# Reading the interface between a minibinder and RspR

The starting design is a helical minibinder of 67 residues, modelled against RspR, an HTH-type transcriptional repressor from Bacillota. All structures and effects on binding here are computed rather than measured.

Target sequence: MEIQELQKRDNLSEKAYIAIKEMILSGRLKQGEAISINSMTEILGISRTPITNACQKLEFEKFLTIVPKQGVIVNSITIDDARELYELRAAIESYSAKRAFDNIKQSDIEILKESLKIQRKYVECGNVYEFMKEDTNFHKFLLSKYNNTQFFSVINTLYDRAFMASLKSGEKSKRLYNNLKEHENIIEALEKKDKDAFVEAVEINILNGFINLTGNYQFK

Starting design: DEDLRQFVRLWRQDPGHFPFPGPAFIKALLRRFAADDPELIAAGDRFRDLSRDDQERFFEALLRALE

The two are predicted to dock like this:
């Protein structure tokens, strides 16, 4: 009976965690915004304890900072933070791409092509949020082709924080079309069965994501 | 078939971040396993909007279709 009650609290804490994270990643809670625990109980219909537990996990993951007796502040991501996140993504995803290359089948390539069609529709209708979700799915699918559960566990937080960086910078349609072309280059390398081109295209796409955030990096 | 089981295992480890799998993968699964099941087609089309429990039921139904 006591164990079942603890399990119910963990379930509510997980629901609160997912909901609060979605509010941060959707921009409904803006970076630098302060919100009280009481306000969150009203918004979510969940009591204080599960929300506090969710916030502790989110603080450990660096999405927010708990301010005792005042609530929480959504963290702001710096340009240096974004650089480090994207470099770590590039290291993990490029290594994974190299290890997974021989396991990528034509059926996988067709899934990547379908994802690109969906991405293009979102870019054309200006739905940046849905585009960014599908872009994340494209990268997660590639990562999944290398069976390393530790990479997958680590990378999820990196994707979420990279998403926060993109929200802060604002997206323009020209940069989104460049991203589509970079994804096309990844697929073309797979179709040509060119491993080195594939790994390089993956790395370039990720690092260009950072460069596009800054809007000012010049290659010299 | 082993690819589906491995994918479901990875999905179960995702702690509720942005939707994974994406719509492209869901469409591929439906083409392969659920072409004539209107409930599965409807669930797949709404996959991102399903609760976590309903998403789990969707994958369990696909895994049963393998058997």
């Amino acid at each position: 009976m006591e164990i079942q009650e603890l399990q119910k609290r963990d379930n509510l804490s997980e629901k609160a965690y997912i909901a609060i994270k979605e509010m941060i990643l959707s921009g409904r809670l803006k970076q630098g915004e302060a919100i009280s625990i009481n306000s969150m109980t009203e918004i979510l219909g969940i009591s204080r304890t599960p929300i506090t537990n969710a916030c502790q996990k989110l603080e450990f993951e660096k999405f927010l900072t708990i301010v005792p007796k005042q609530g929480v502040i959504v963290n702001s991501i710096t340009i240096d933070d974004a650089r480090e996140l994207y470099e770590l993504r590039a290291a993990i995803e490029s290594y994974s791409a190299k290890r997974a290359f021989d396991n990528i089948k034509q059926s996988d390539i067709e899934i990547l092509k379908e994802s690109l069609k969906i991405q293009r529709k979102y870019v054309e209708c200006g739905n940046v949020y849905e585009f960014m979700k599908e872009d994340t799915n494209f990268h997660k699918f590639l990562l999944s082709k290398y069976n390393n559960t530790q990479f997958f566990s680590v990378i999820n937080t990196l994707y979420d924080r990279a998403f926060m960086a993109s929200l802060k910078s604002g997206e323009k349609s020209k940069r989104l079309y460049n991203n589509l072309k970079e994804h096309e280059n990844i697929i073309e390398a797979l179709e040509k069965k060119d491993k080195d081109a594939f790994v390089e295209a993956v790395e370039i796409n990720i690092l260009n994501g950072f460069i596009n955030l800054t809007g000012n990096y010049q290659f010299k | 078939d082993e690819d589906l089981r491995q994918f479901v295992r990875l999905w179960r480890q995702d702690p509720g971040h942005f939707p994974f799998p994406g719509p492209a993968f869901i469409k591929a699964l439906l083409r392969r396993f659920a072409a004539d099941d209107p409930e599965l087609i409807a669930a797949g089309d709404r996959f991102r909007d399903l609760s976590r429990d309903d998403q789990e039921r969707f994958f369990e139904a696909l895994l049963r279709a393998l058997e």

The binder meets the target mainly through its first two helices and the loop between them. Helix 1 rests on target Ser144, Asn147 and Thr149, while helix 2 lies along target Ile111, Glu114 and Ile118. From the loop, binder Phe18 reaches target Leu25, Lys133 and Phe163, and binder Phe20 meets target Lys140 and Phe152. On helix 3, binder Arg48 forms a salt bridge with target Glu130.

Every mutation is in the binder. Each variant is made from, and compared with, the best design so far, called the baseline.

## Helix 2, the loop and their surroundings

Problem: Does alanine 24 to leucine weaken the interaction between the binder and the target?

Solution: Yes, it weakens the predicted interaction. Binder Ala24 fits against target Ile111, Glu114 and Ser115, whereas the leucine variant cannot be placed reliably. The larger side chain may crowd these closely spaced helices.

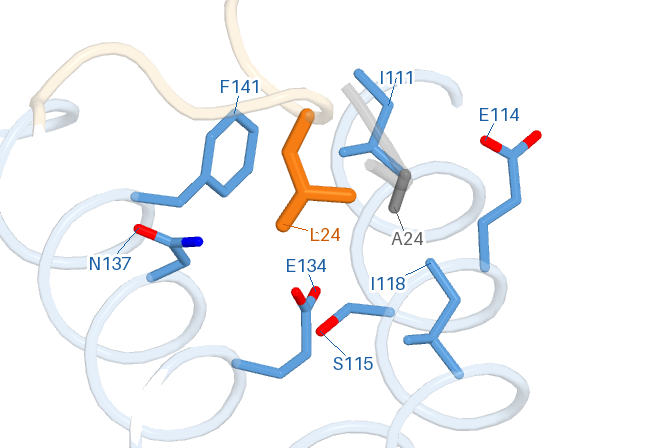
Alanine 24 to leucine near target Ile111, Glu114 and Ser115, with the old side chain gray, the new one orange and target residues blue. Dashes in these pictures mark polar contacts in a single prediction; only those that persist from model to model count as bonds in the text.

Problem: I only have budget for variants that improve binding. Does combining proline 19 to alanine, phenylalanine 20 to methionine and arginine 48 to asparagine qualify?

Solution: It doesn't; predicted binding goes down. The variant gives up a rigid proline against target Lys133, an aromatic ring against target Phe152 and the charge paired with target Glu130. No dependable bound arrangement emerges, and the effects cannot be separated.

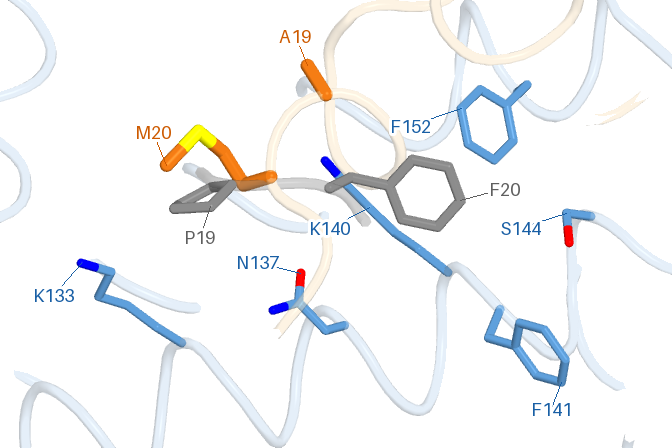
Phenylalanine 20 to methionine and proline 19 to alanine, laid onto the earlier pose near target Lys133, Lys140 and Phe152.

Problem: What do proline 15 to isoleucine, phenylalanine 18 to tyrosine and phenylalanine 25 to leucine do to binding?

Solution: They weaken modelled binding. Binder Pro15 only grazes the target, but both phenylalanines have hydrophobic partners, with Phe25 lying on target Ile111 and Phe141. Altering them may disturb that fit, though the variant's position is too uncertain to tell.

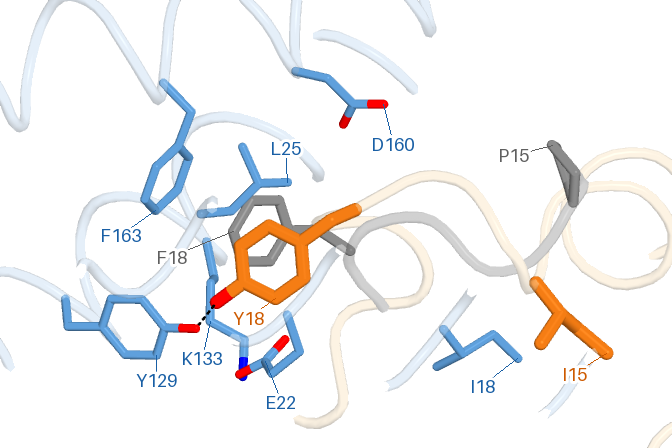
Phenylalanine 18 to tyrosine and proline 15 to isoleucine, with target Ile18, Leu25, Lys133 and Phe163.

Problem: Does proline 15 to arginine cost us anything in binding?

Solution: No, it brings a large predicted gain and becomes the baseline. Where proline hardly reached the target, arginine lies against target Glu14 and forms a salt bridge with it, while its backbone hydrogen-bonds to target Lys21. Nearby, binder His17 trades packing against target Lys21 for contact with Phe163 and a backbone hydrogen bond to Asp160. The gain could reflect the new charge pair or a loop freed from proline's constraint.

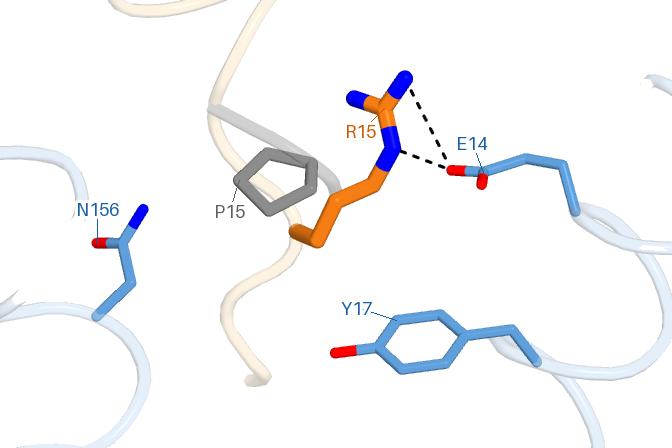
Proline 15 to arginine beside target Glu14, Tyr17 and Asn156.

Problem: Does phenylalanine 20 to glutamate weaken the interaction?

Solution: Yes, the predicted interaction is far weaker. The baseline's ring nestles among target Lys140, Phe141 and Phe152, and the variant has no convincing placement. Burying a carboxylate in this largely hydrophobic patch is probably costly, even beside a lysine.

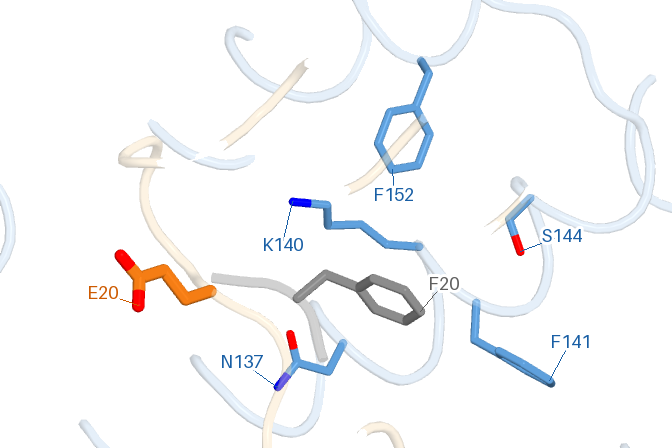
Phenylalanine 20 to glutamate among target Lys140, Phe141 and Phe152.

## The helices and neighbouring loop positions

Problem: On a budget reserved for improvements, does arginine 48 to leucine qualify?

Solution: It doesn't; computed binding falls. In this baseline, binder Arg48 leans on target Lys133 despite their like charges, while leucine makes no lasting contact. Hydrogen bonds also shift around binder Gln6, Arg15 and His17, so the cause need not be local.

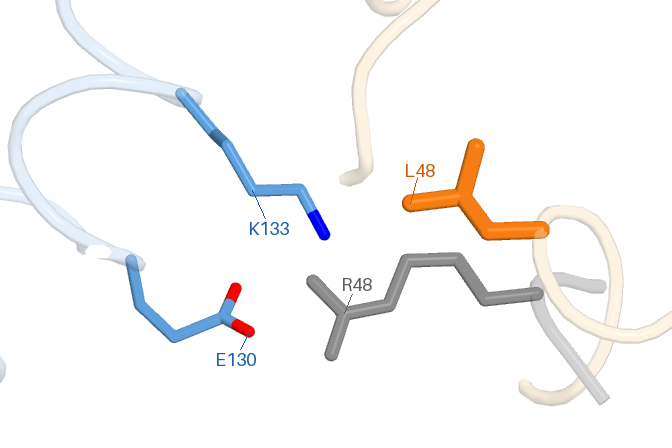
Arginine 48 to leucine near target Glu130 and Lys133.

Problem: What do phenylalanine 7 to leucine, glycine 22 to leucine and arginine 48 to threonine do to binding?

Solution: They sharply weaken predicted binding, leaving the bound arrangement uncertain. In the baseline, binder Phe7 touches target Phe141 and Ser144, and the backbone of binder Gly22 hydrogen-bonds to target Asn137. Leucine may not suit the turn that glycine allows, but no variant tests that mutation alone.

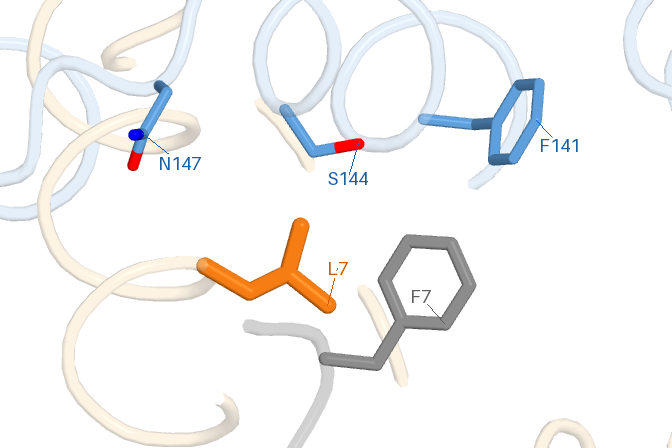
Phenylalanine 7 to leucine, laid onto the earlier pose near target Phe141, Ser144 and Asn147.

Problem: Do phenylalanine 18 to valine, alanine 24 to glycine and arginine 48 to lysine cost us anything?

Solution: Yes, much predicted binding is lost. Binder Phe18 spans target Tyr129, Met132, Lys133, Thr136 and Phe163, of which valine reaches only the last. Glycine merely brushes target Glu114, where alanine sat snugly. Lysine pairs with target Glu130, but the lost packing seems to outweigh that.

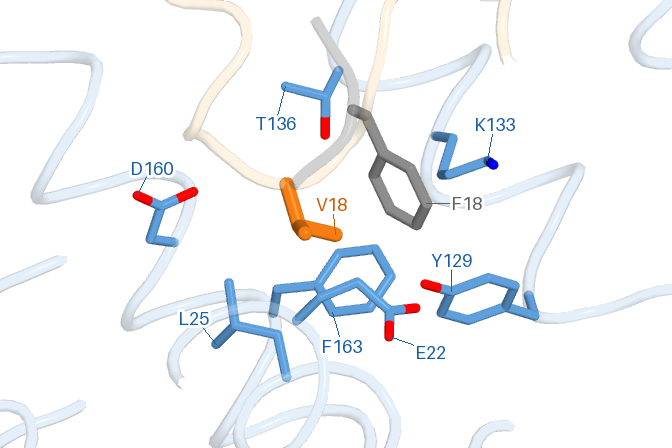
Phenylalanine 18 to valine among target Tyr129, Lys133, Thr136 and Phe163.

Problem: Does phenylalanine 25 to valine weaken the interaction?

Solution: No, the modelled interaction tightens greatly, making this the baseline. Phenylalanine touches target Ile111, Ser115, Asn137, Phe138 and Phe141, and valine keeps only Phe141. However, binder Pro23 now settles on target Ile118 and Glu134, and binder Phe20 reaches target Ser144. The smaller side chain plausibly lets its neighbours seat better.

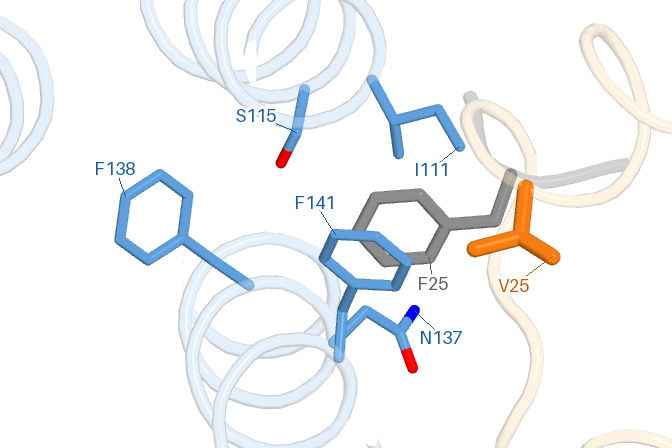
Phenylalanine 25 to valine facing target Ile111, Phe138 and Phe141.

Problem: If only improvements earn a place, does combining phenylalanine 7 to valine, alanine 35 to proline and leucine 66 to serine qualify?

Solution: It qualifies; predicted binding goes up, and all three join the baseline. Valine loses the ring's contact with target Phe141, and binder positions 35 and 66 have no lasting target contact before or after. Elsewhere, binder Gln13 gains target Phe152 and the backbone of binder Pro19 bonds to target Asn137. The contacts do not reveal which mutation helps.

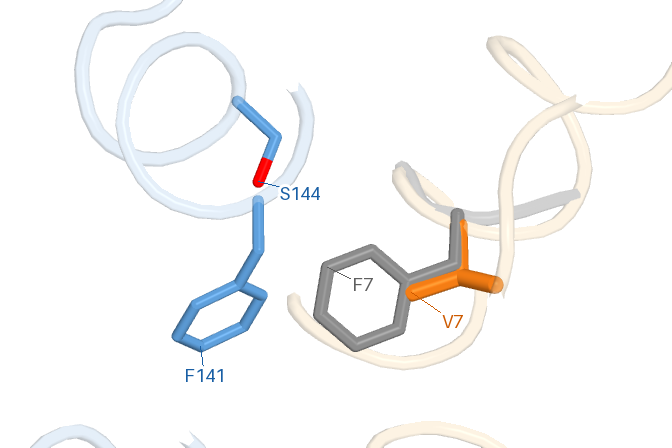
Phenylalanine 7 to valine near target Phe141 and Ser144.

Problem: What does arginine 48 to tryptophan do to binding?

Solution: Nothing notable; predicted binding holds steady, and arginine stays. Here it pairs with target Glu130 and touches target Lys133, whereas tryptophan engages neither steadily. That salt bridge seems dispensable, and lost contact alone does not explain why leucine fares worse on an earlier baseline.

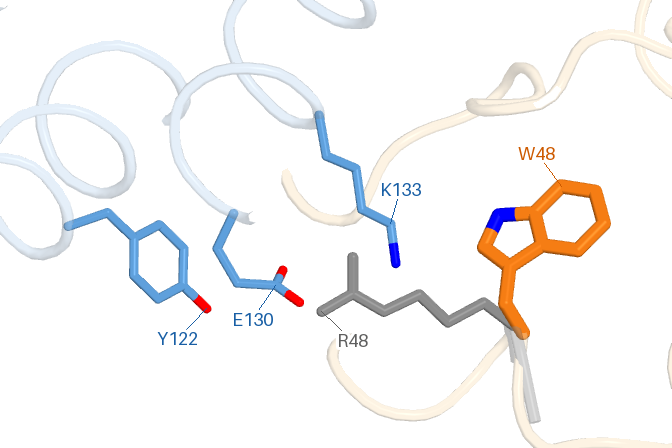
Arginine 48 to tryptophan near target Tyr122, Glu130 and Lys133.

## In and around the loop

Problem: Does glutamine 13 to leucine cost us anything in binding?

Solution: No cost; computed binding holds, and the baseline stands. At the end of binder helix 1, glutamine rests on target Phe152 and leucine on target Thr149, apparently an even trade.

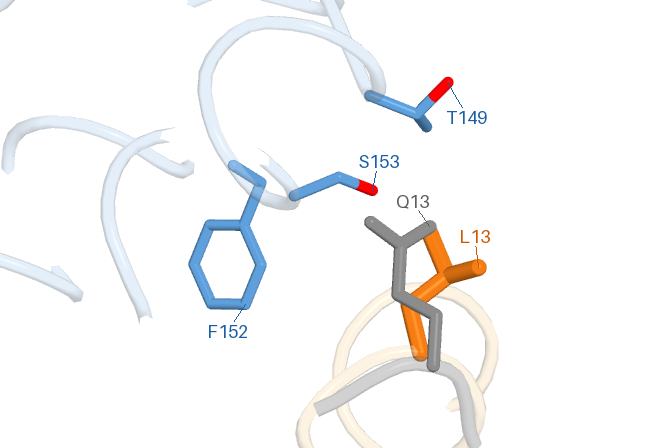
Glutamine 13 to leucine beside target Thr149, Phe152 and Ser153.

Problem: Does arginine 15 to asparagine weaken the interaction?

Solution: No, the predicted interaction is essentially unaffected, and arginine is retained. Asparagine lies against target Tyr17, giving up the links to target Glu14 and Lys21. The earlier gain may therefore owe more to replacing proline than to adding charge. Isoleucine, tried only alongside other mutations, cannot settle this.

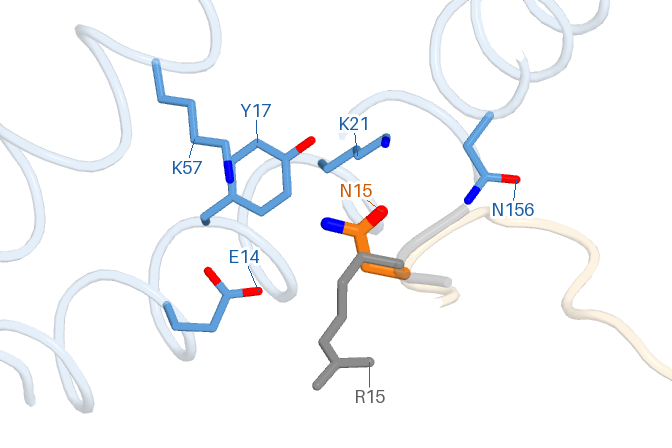
Arginine 15 to asparagine near target Glu14, Tyr17 and Lys21.

Problem: I can only fund better binders. Does combining phenylalanine 18 to arginine, proline 19 to tyrosine and arginine 48 to glutamate qualify?

Solution: It doesn't; expected binding drops. The new arginine holds none of phenylalanine's contacts. Tyrosine takes over some, reaching target Tyr129, Lys133 and Phe163, and glutamate pairs with target Lys133, but these additions apparently fall short of compensating.

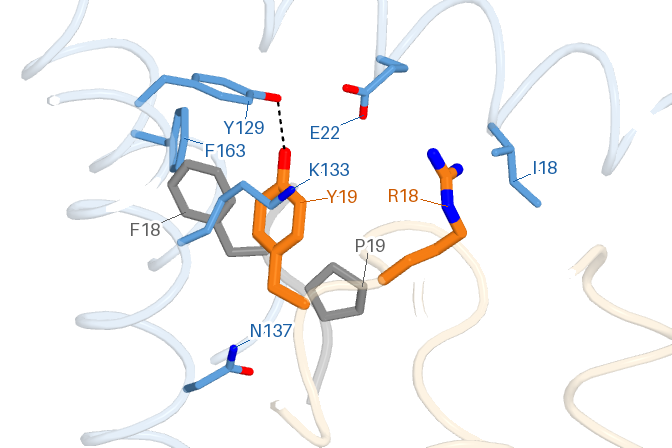
Phenylalanine 18 to arginine and proline 19 to tyrosine near target Tyr129, Lys133 and Phe163, with the old binder laid onto the new pose.

Problem: What does glycine 16 to alanine do to binding?

Solution: Very little; modelled binding is level, so glycine remains. Alanine adds contact with target Asn156 where glycine only skims the surface, while a few contacts shift elsewhere. There seems to be room for a methyl group but no net reward.

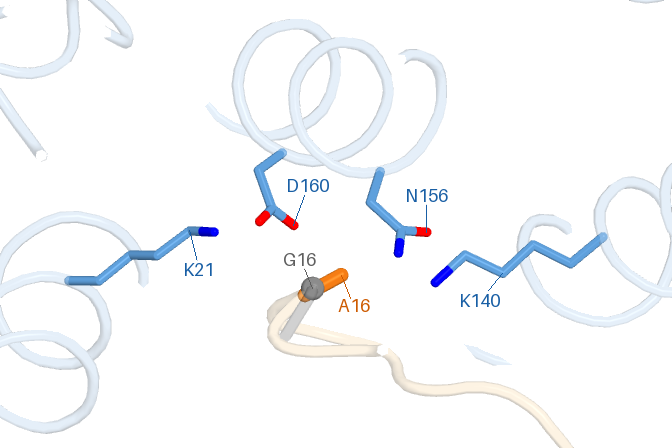
Glycine 16 to alanine near target Lys140, Asn156 and Asp160.

Problem: Do histidine 17 to isoleucine, phenylalanine 18 to asparagine and proline 23 to histidine cost us anything?

Solution: Yes, predicted binding declines. Isoleucine cannot make histidine's side-chain hydrogen bonds to target Glu22 and Tyr129. Asparagine loses the ring's packing on target Tyr129, Met132 and Phe163, and the new histidine keeps target Ile118 but not Glu134. Any of these losses could contribute.

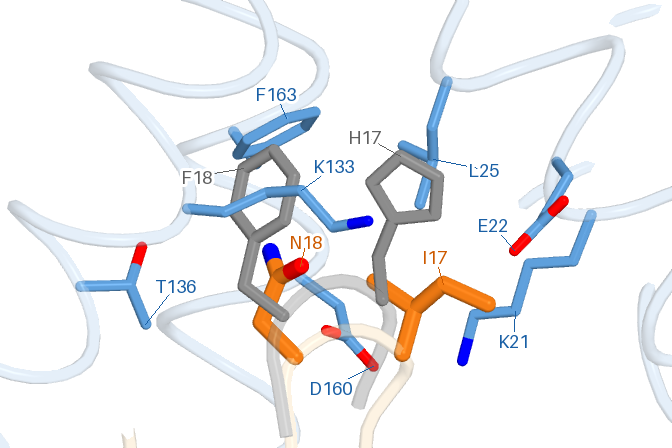
Phenylalanine 18 to asparagine and histidine 17 to isoleucine, with target Glu22, Leu25, Lys133 and Phe163.

Problem: Do aspartate 14 to glycine, histidine 17 to tryptophan and phenylalanine 20 to methionine weaken the interaction?

Solution: Yes, the computed interaction weakens greatly. Glycine forfeits a salt bridge to target Lys140 and a hydrogen bond to target Asn156. Tryptophan rests on target Glu22 and Leu25 without histidine's hydrogen bonds, and methionine misses target Phe141 and Ser144. Polar and hydrophobic contacts go together, so no single mutation can be blamed.

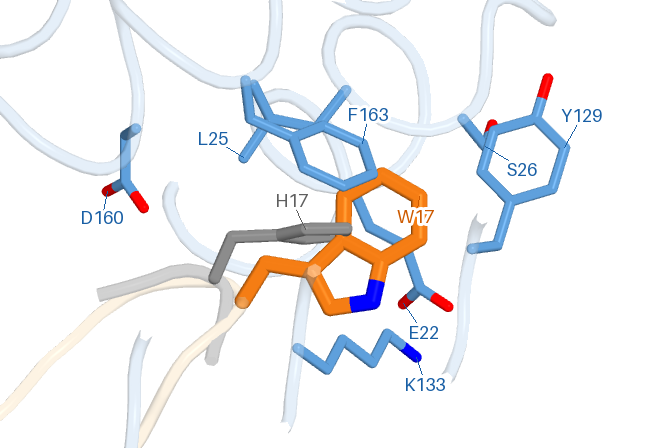
Histidine 17 to tryptophan near target Glu22, Leu25, Tyr129 and Asp160.

## The whole interface

The best design combines proline 15 to arginine, phenylalanine 25 to valine, phenylalanine 7 to valine, alanine 35 to proline and leucine 66 to serine. It is predicted to bind far better than the start, with a confidently modelled interface.

Final design: DEDLRQVVRLWRQDRGHFPFPGPAVIKALLRRFAPDDPELIAAGDRFRDLSRDDQERFFEALLRASE

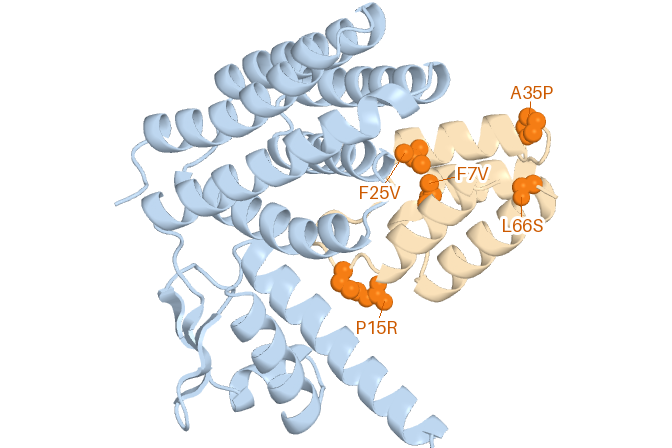
The final complex, with the target pale blue, the binder pale orange and side chains that differ from the start as orange spheres.

The predictions favor a binder loop with two aromatic anchors: Phe18 against target Tyr129, Met132 and Phe163, and Phe20 against target Lys140, Phe141 and Phe152. They also favor keeping polar partners nearby, with binder Asp14 facing target Lys140 and binder His17 facing target Glu22 and Tyr129. Every variant altering these four binder positions loses predicted binding, although only glutamate at position 20 is tested alone.

On binder helix 2, the predictions prefer compact side chains, alanine at 24 and valine at 25. Binder position 15 does well with arginine or asparagine, positions 13 and 16 tolerate the mutations tried, and position 48 gives mixed results. The choices they most clearly discourage are proline at 15, a negative charge at 20 and extra bulk at 24 or 25.